The target is a STAS/SEC14 domain-containing protein from Rhodocyclales: MGFTLSLSACGHFVLCRVSEDVTLDLIRQAALDATAFGDAHGTQGFLFDARGTRNVESIFRNYQFAHEELPTLGVNRAASFAVLIDPDDRSQNFLETAVQNAGFDMRLFTDPDKAAHWLVLRQPRATRMGNGV

The starting design is a minibinder of 84 residues: NKKIKKIIKKLKKIRKILQQILPKLFPKIKKLKQKLKEAEKKGKGKKSKKLEKIIKIAQEIFEIILEIIREINKKIRELEEELQ

Predicted structure:
Amino acid sequence: MGFTLSLSACGHFVLCRVSEDVTLDLIRQAALDATAFGDAHGTQGFLFDARGTRNVESIFRNYQFAHEELPTLGVNRAASFAVLIDPDDRSQNFLETAVQNAGFDMRLFTDPDKAAHWLVLRQPRATRMGNGV
Amino acid sequence: NKKIKKIIKKLKKIRKILQQILPKLFPKIKKLKQKLKEAEKKGKGKKSKKLEKIIKIAQEIFEIILEIIREINKKIRELEEELQ
């Protein structure tokens, strides 16, 4: 499979390292597996590290996925998705826009620290403060 | 800051209009692509070339609308950050 999953060092989000060019089949499987992993670890924050890869799907196919398939996959509507890309990577722009238009919380980043910070801020306040357990 | 909020409201209104166009255009492009496949299967080269041109233009319009929505989203984000 063209990705790996782990819990971030801080424990507040799932880290998904993508090692292949991004197809819709890859996105679909990564969304399903990451959601299950996040549920098992008590987080709805996700960092997809896609640096070194490109989205190879047409704009039309990315739109179709975001509006027709993504809502059916069981992804939590409260989930936040940071996608880490190379500074010159424009291949994910339409997916970001289409996913945002479909009502999901997704944003592209080139700086891994800013991506992680954004994910922590999107979580409920109790989670951000380390949950007084 | 009332001025910034007015601009955000206008941008959201424009974005909504553009967002309503895409789901109407998308199925029309899908139908045109199906007609192209049928014309190619029947060996109708003149009709196929005409359909290819129409589909290309429609897809370009679709892409431009998505780009405009993206730029509106970026501008709204920038303006909302100024309010904080």

The site on the target is mostly helical. One stretch carries Ile59, Phe60, Tyr63, Gln64 and Glu68, another carries Asn93, Phe94, Glu96, Thr97, Gln100 and Asn101, and Arg107 lies on a strand. The binder meets this surface with two helices.

All structures and all shifts in binding described here come from computation, not measurement. Each variant is made from the parent sequence, meaning the best design so far, and is compared with it.

## Variant 1: positions 26, 30, 66 and 73

The changes are phenylalanine 26 to serine, lysine 30 to glutamate, leucine 66 to valine and asparagine 73 to serine. In the first helix, Phe26 packs against the target's Phe60, Tyr63, Gln64 and Glu68, and Lys30 against its Phe60. In the second, Leu66 meets the target's Tyr63 and Phe94, while Asn73 only grazes its Thr97 and Gln100.

Together these changes are predicted to weaken binding greatly, and they are dropped. No reliable bound arrangement emerges. Smaller side chains at 26 and 66 plausibly leave the target's aromatic rings uncovered, but no single change can be blamed.

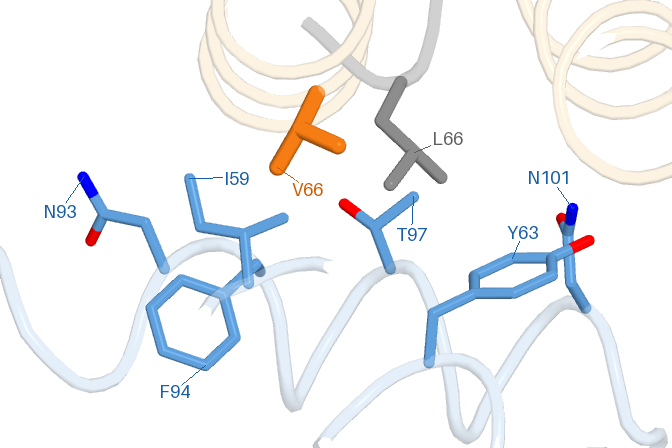
Binder leucine 66 to valine, with the old side chain in gray, the new one in orange and target residues, including Tyr63 and Phe94, in blue. Dashes in these pictures mark polar contacts in a single prediction; a bond that most other predictions lack is treated as absent in the text.

## Variant 2: positions 63, 67, 70 and 73

The second helix takes glutamate 63 to aspartate, glutamate 67 to alanine, arginine 70 to lysine and asparagine 73 to phenylalanine. Glu63 rests on the target's Ile59 and Glu67 on its Phe94. Arg70 hydrogen-bonds to the target's Asn93 and packs against that residue and Thr97, near Asn73's light contact.

Against the target, this variant is predicted to perform far worse than the parent sequence, which stays. The model cannot place it with confidence. Shorter side chains and the loss of arginine's hydrogen-bonding head may both contribute.

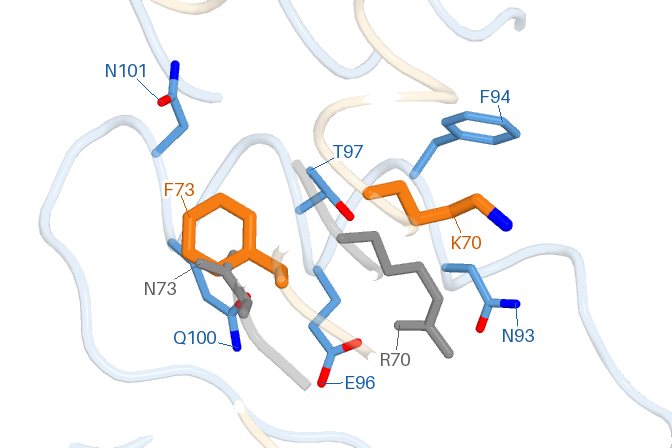
Binder arginine 70 to lysine and asparagine 73 to phenylalanine, with target Asn93, Thr97 and Gln100.

## Variant 3: positions 59, 62, 77 and 81

The changes, all in the second helix, are glutamine 59 to glutamate, phenylalanine 62 to methionine, arginine 77 to glutamate and glutamate 81 to aspartate. Gln59 and Glu81 have no stable contact with the target. Phe62 lies against the target's Phe60 and Tyr63, and Arg77 sits near the target's Arg107, positive charge beside positive charge.

In this variant, predicted recognition of the target is improved, and it becomes the parent sequence. Glu77 forms a salt bridge with the target's Arg107, Met62 packs on its Ile59 and Tyr63, and Glu59 reaches its Phe60. Asp81 makes no stable contact. Elsewhere, binder Glu63 gains the target's Phe94, while Leu66 loses the target's Tyr63 and Arg70 its Thr97. Turning repulsion into attraction at 77 is an appealing explanation, though that change is not tested alone.

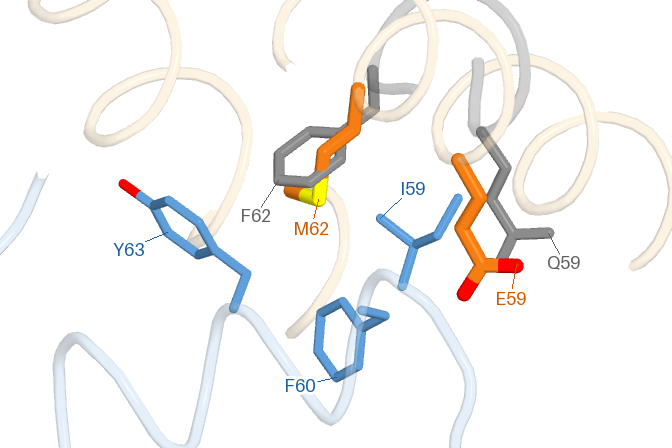
Binder phenylalanine 62 to methionine and glutamine 59 to glutamate, with target Ile59, Phe60 and Tyr63.

## Variant 4: positions 30, 63, 67 and 77

This variant combines lysine 30 to tyrosine, glutamate 63 to alanine, glutamate 67 to aspartate and glutamate 77 to isoleucine. In the parent sequence, Lys30 packs on the target's Phe60 and pairs with its Glu68. Glu63 touches the target's Ile59 and Phe94, Glu67 its Phe94, and Glu77 pairs with its Arg107.

The combination is expected to weaken binding sharply and is not kept. Tyr30 retains only the target's Phe60 and Ala63 only its Phe94, while Ile77 has no lasting contact. Asp67 trades the target's Phe94 for a salt bridge with its Arg90, which apparently cannot make up for the lost charge pairs and packing.

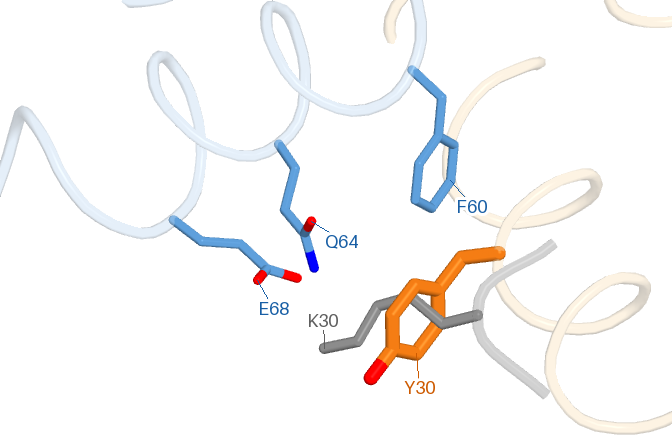
Binder lysine 30 to tyrosine, with target Phe60, Gln64 and Glu68.

## Variant 5: position 70

The only change is arginine 70 to alanine. Arg70 packs against and hydrogen-bonds to the target's Asn93, and forms a salt bridge with its Glu96.

The alanine variant is computed to perform worse than the parent sequence and is set aside. Ala70 still touches the target's Asn93 but makes neither polar bond. Farther off, binder Gln19 loses the target's Asn101 and Glu63 its Phe94, while Asn73 gains a hydrogen bond to the target's Glu96 and Asp81 a salt bridge with its Lys114. This rearrangement suggests that the arginine helps hold the whole binder in position.

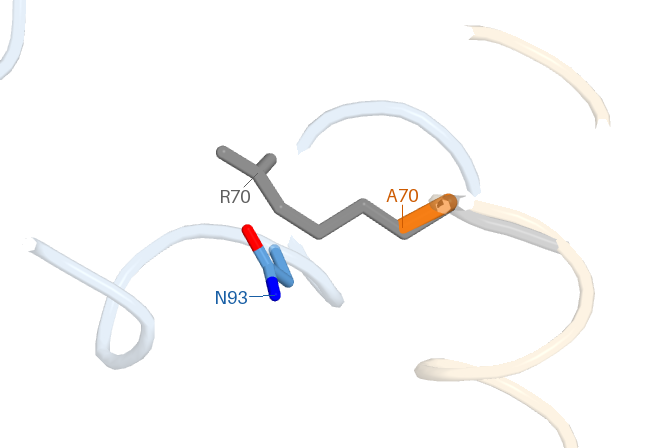
Binder arginine 70 to alanine beside target Asn93, with the old binder laid onto the new pose.

## Variant 6: position 26

Phenylalanine 26 to tyrosine adds a hydroxyl to the ring that sits among the target's Phe60, Tyr63, Gln64 and Glu68.

Modelled recognition is about equal to that of the parent sequence, so phenylalanine stays. Tyr26 keeps the same packing and adds hydrogen bonds to the target's Gln64 and Glu68. These may merely replace bonds to water, leaving the ring to do the work.

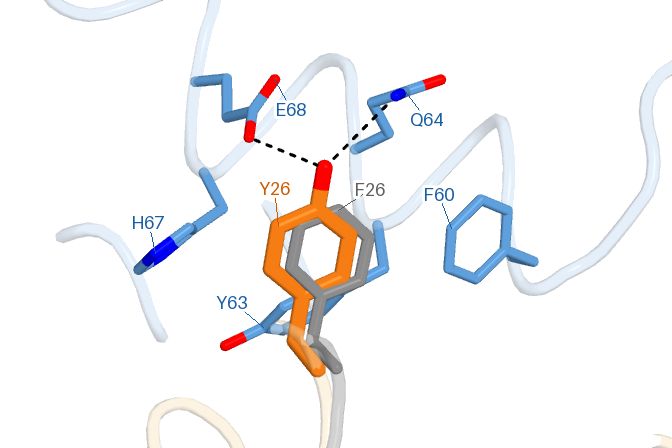
Binder phenylalanine 26 to tyrosine, with target Phe60, Tyr63, Gln64 and Glu68.

## Variant 7: position 33

Lysine 33 to glycine removes a first-helix side chain that lies against the target's Phe60.

This change is predicted to weaken binding greatly and is discarded. Gly33 has no stable contact with the target. Glycine also favors helices poorly, so the cost may reflect a looser backbone as well as lost packing.

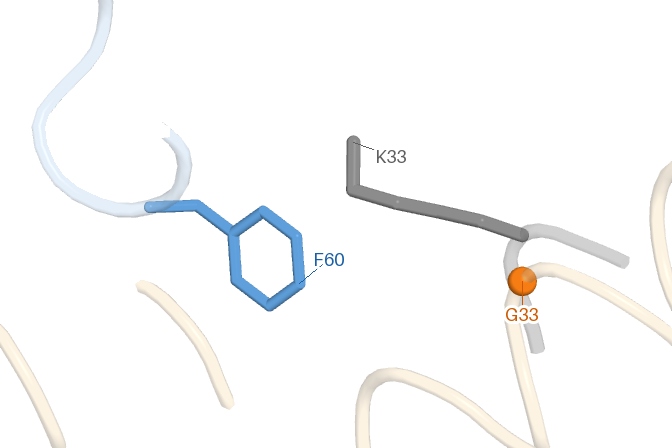
Binder lysine 33 to glycine, with target Phe60.

## Variant 8: position 67

Glutamate 67 to leucine replaces a second-helix residue that packs on the target's Phe94.

Against the target, the leucine variant is predicted to perform on par with the parent sequence, which keeps its glutamate. Leu67 touches the same ring. The contact probably needs only some side-chain carbon, which both residues supply.

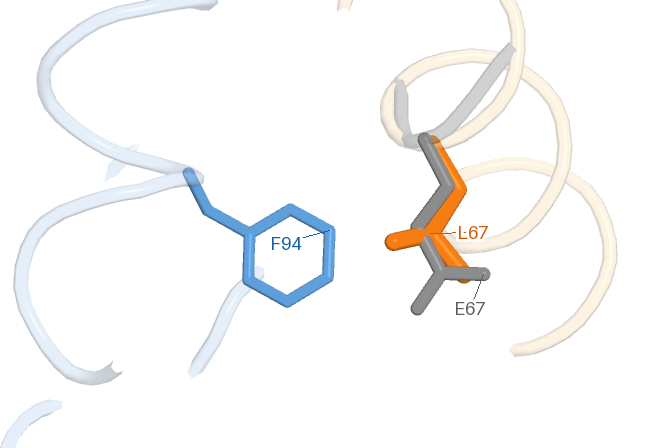
Binder glutamate 67 to leucine, with target Phe94.

## Variant 9: positions 26, 29, 69 and 70

The changes are phenylalanine 26 to valine, isoleucine 29 to leucine, isoleucine 69 to leucine and arginine 70 to lysine. Phe26 and Ile29 share the target's Phe60, with Phe26 also reaching its Tyr63, Gln64 and Glu68. Ile69 rests on the target's Thr97, and Arg70 engages its Asn93 and Glu96.

Predicted recognition is far poorer, and the parent sequence stands. No trustworthy complex is obtained. Losing the ring at 26 and the arginine at 70 could loosen both helices at once, though the individual effects cannot be separated.

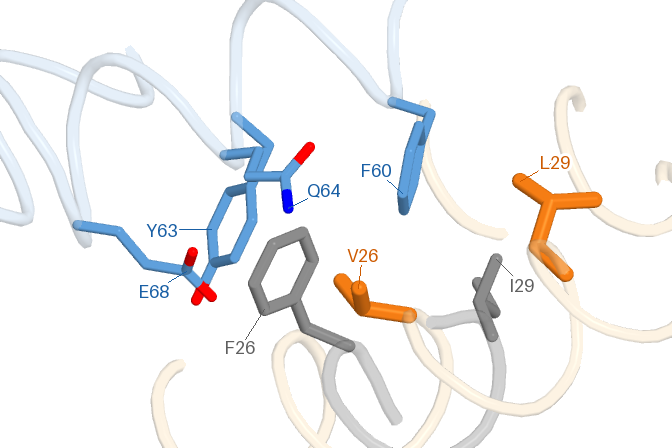
Binder phenylalanine 26 to valine and isoleucine 29 to leucine, with target Phe60, Tyr63, Gln64 and Glu68.

## Variant 10: position 30

Lysine 30 to tyrosine now appears alone. Lys30 lies along the target's Phe60 and forms a salt bridge with its Glu68.

The change weakens predicted binding and is not carried forward. Tyr30 keeps the packing but cannot form the salt bridge, which probably accounts for the loss. The drop is smaller than in variant 4, implying that the other changes there also cost something.

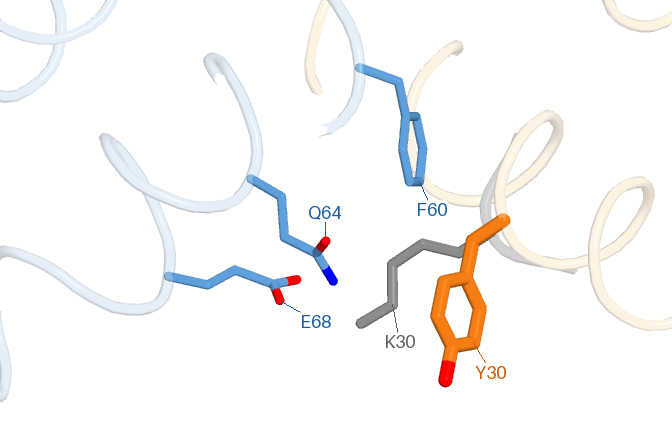
Binder lysine 30 to tyrosine as a single change, with target Phe60, Gln64 and Glu68.

## Variant 11: position 33

Lysine 33 to tyrosine puts an aromatic ring where the lysine meets the target's Phe60.

This variant is expected to perform worse than the parent sequence, and lysine stays. Tyr33 still packs on the target's Phe60, so the contacts do not explain the result. Lysine's flexibility or charge may matter.

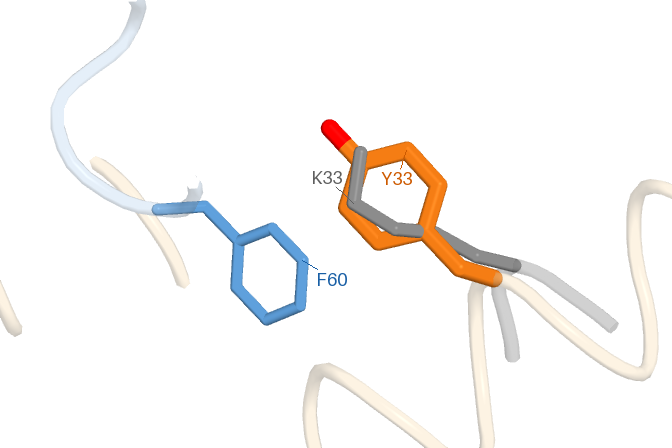
Binder lysine 33 to tyrosine, with target Phe60.

## Variant 12: positions 19, 22, 23 and 66

The changes are glutamine 19 to asparagine, leucine 22 to phenylalanine, proline 23 to alanine and leucine 66 to phenylalanine. Gln19 packs against and hydrogen-bonds to the target's Asn101. Leu22 rests on the target's Tyr63, which Pro23 just brushes, and Leu66 meets its Phe94 and Thr97.

Computed recognition is far poorer than in the parent sequence, and the variant is dropped. Each new residue keeps its predecessor's contacts, and Phe22 adds the target's Phe94, although binder Glu63 loses that ring. The larger side chains may crowd the interface, but the contacts give no clear cause.

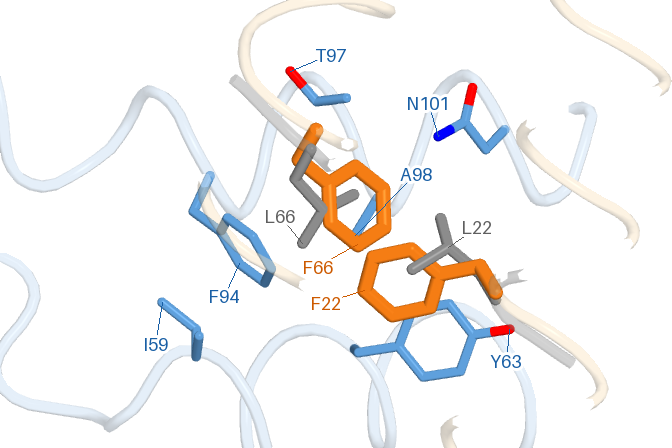
Binder leucine 66 to phenylalanine and leucine 22 to phenylalanine, with target Tyr63, Phe94 and Thr97.

## Variant 13: positions 23, 26, 33 and 63

This variant carries proline 23 to arginine, phenylalanine 26 to valine, lysine 33 to leucine and glutamate 63 to aspartate. Pro23 skims the target's Tyr63, Phe26 spans its Phe60, Tyr63, Gln64 and Glu68, Lys33 touches its Phe60, and Glu63 bridges its Ile59 and Phe94.

These changes are predicted to weaken binding severely, and none is kept. Arg23 and Leu33 touch what their predecessors did. Val26 no longer reaches the target's Gln64 or Glu68, and Asp63 loses its hold on the target's Phe94. Shortened reach at both positions is a plausible cause.

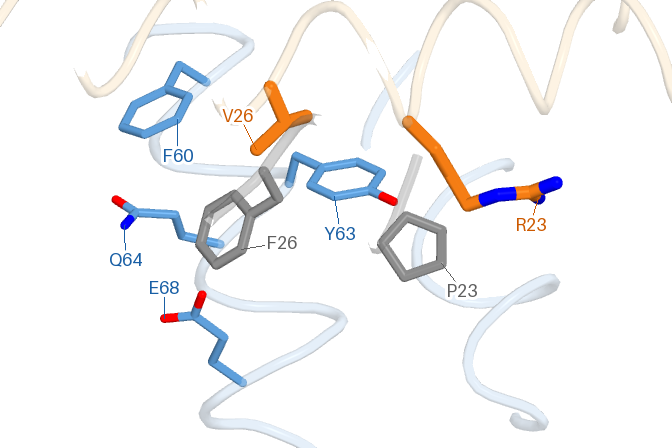
Binder phenylalanine 26 to valine and proline 23 to arginine, with target Phe60, Tyr63, Gln64 and Glu68.

## Variant 14: position 22

Leucine 22 to phenylalanine is made alone, at the first helix's contact with the target's Tyr63.

The variant is modelled as performing far worse than the parent sequence, so leucine stays. Phe22 still packs on the target's Tyr63, and no lost contact explains the drop. A flat, bulky ring may fit this space poorly, which could also account for much of the result in variant 12.

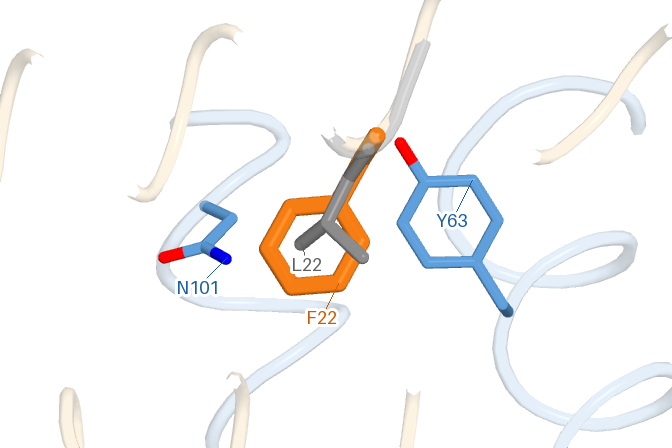
Binder leucine 22 to phenylalanine, with target Tyr63 and Asn101.

## Variant 15: position 17

Isoleucine 17 to proline alters a first-helix position that has no stable contact with the target.

Predicted recognition is improved, and this variant becomes the parent sequence. Pro17 has no stable contact either, but the second helix's contacts shift. Binder Arg70 regains the target's Thr97 as Leu66 loses it, Lys74 forms a salt bridge with the target's Glu96, and Glu77 comes near that same like-charged residue. Proline often bends a helix, so it may adjust how the binder sits, an indirect effect that remains uncertain.

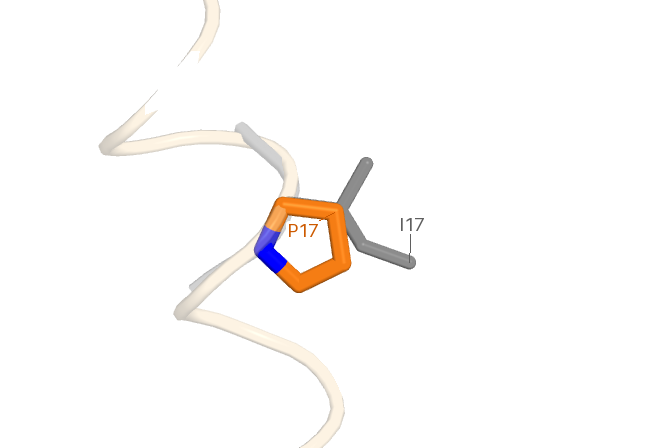
Binder isoleucine 17 to proline, with no target residue close enough to be drawn.

## Variant 16: position 29

Isoleucine 29 to leucine rearranges the branching of a side chain that packs on the target's Phe60.

The change is predicted to leave binding about as it is, and isoleucine is retained. Leu29 keeps the contact, although binder Phe26 no longer packs on the target's Glu68. Either aliphatic shape seems adequate here.

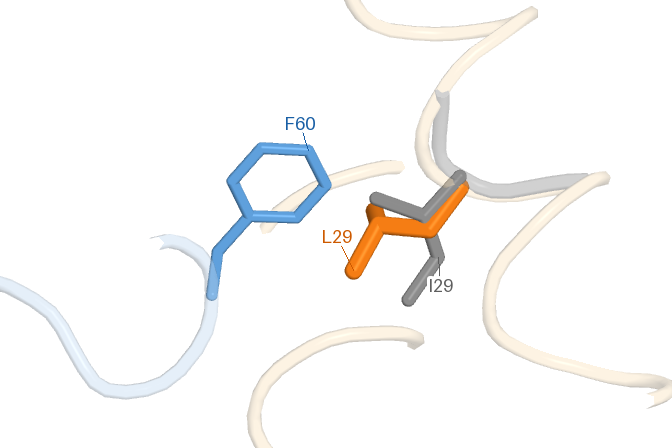
Binder isoleucine 29 to leucine, with target Phe60.

## Variant 17: positions 22, 29, 33 and 63

The changes are leucine 22 to glutamine, isoleucine 29 to threonine, lysine 33 to glutamate and glutamate 63 to serine. Leu22 packs on the target's Tyr63, Ile29 and Lys33 on its Phe60, and Glu63 on its Ile59 and Phe94.

Against the target, this variant is predicted to perform far worse, and the parent sequence stands. Gln22 keeps the target's Tyr63 and adds a hydrogen bond to its Asn101, and Thr29 still meets its Phe60. Glu33 and Ser63, however, hardly reach their partners, while binder Met62 loses the target's Tyr63 and Glu67 its Phe94. Thinner, more polar cover over the hydrophobic surface probably outweighs the new bond.

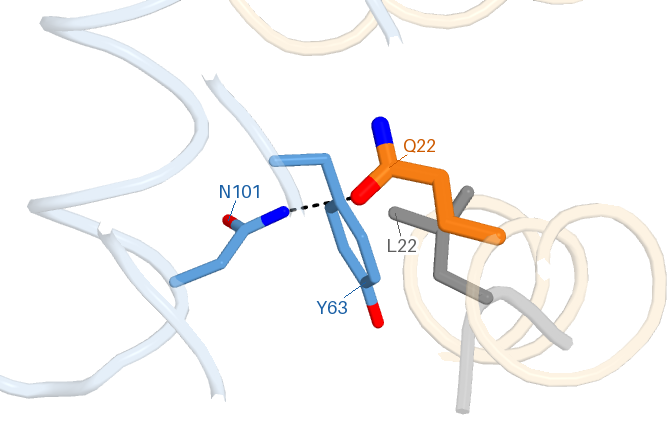
Binder leucine 22 to glutamine, with target Tyr63 and Asn101.

## The resulting design

The best design is variant 15: NKKIKKIIKKLKKIRKPLQQILPKLFPKIKKLKQKLKEAEKKGKGKKSKKLEKIIKIAEEIMEIILEIIREINKKIEELEDELQ

It carries isoleucine 17 to proline, glutamine 59 to glutamate, phenylalanine 62 to methionine, arginine 77 to glutamate and glutamate 81 to aspartate. Its predicted binding is far better than that of the starting design, and its interface is modelled with confidence. In that model, binder Glu77 and Asp81 both pair with the target's Arg107, and Asn73 and Glu77 hydrogen-bond to its Gln100.

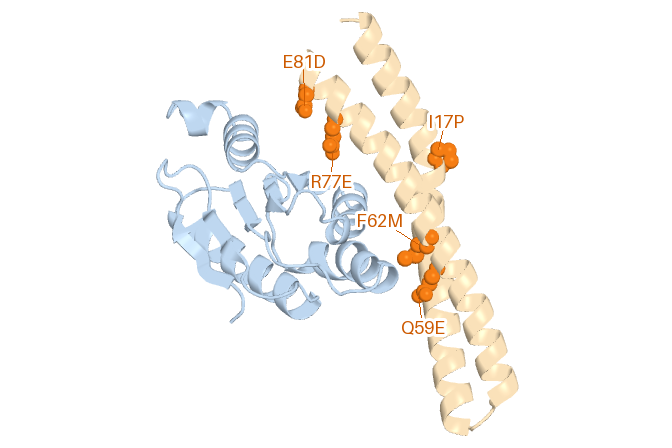
The whole final complex, with the target in pale blue, the binder in pale orange and side chains that differ from the start as orange spheres.

## What the target asks of a binder

The predictions favor close cover of the target's Phe60 and Tyr63. On the binder, that means phenylalanine or tyrosine at 26, leucine at 22, isoleucine or leucine at 29, and lysine at 30 and 33, with Lys30 also pairing with the target's Glu68. Around the target's Ile59, Tyr63 and Phe94, the best design uses Met62, Glu63 and Leu66, and position 67 accepts glutamate or leucine.

Along the polar part of the site, the predictions favor matching charges: binder Arg70 for the target's Asn93 and Glu96, Lys74 for its Glu96, and acidic residues at 77 and 81 for its Arg107. Support is most direct for Arg70, since the others are never changed alone. Proline at 17 is also favored, apparently through an indirect effect.

The predictions argue against phenylalanine at 22, tyrosine at 30 or 33, glycine at 33 and alanine at 70. Smaller side chains at 26 and 63 also look risky, though they appear only alongside other changes. Throughout, an added ring or hydrogen bond is no guarantee of better predicted binding.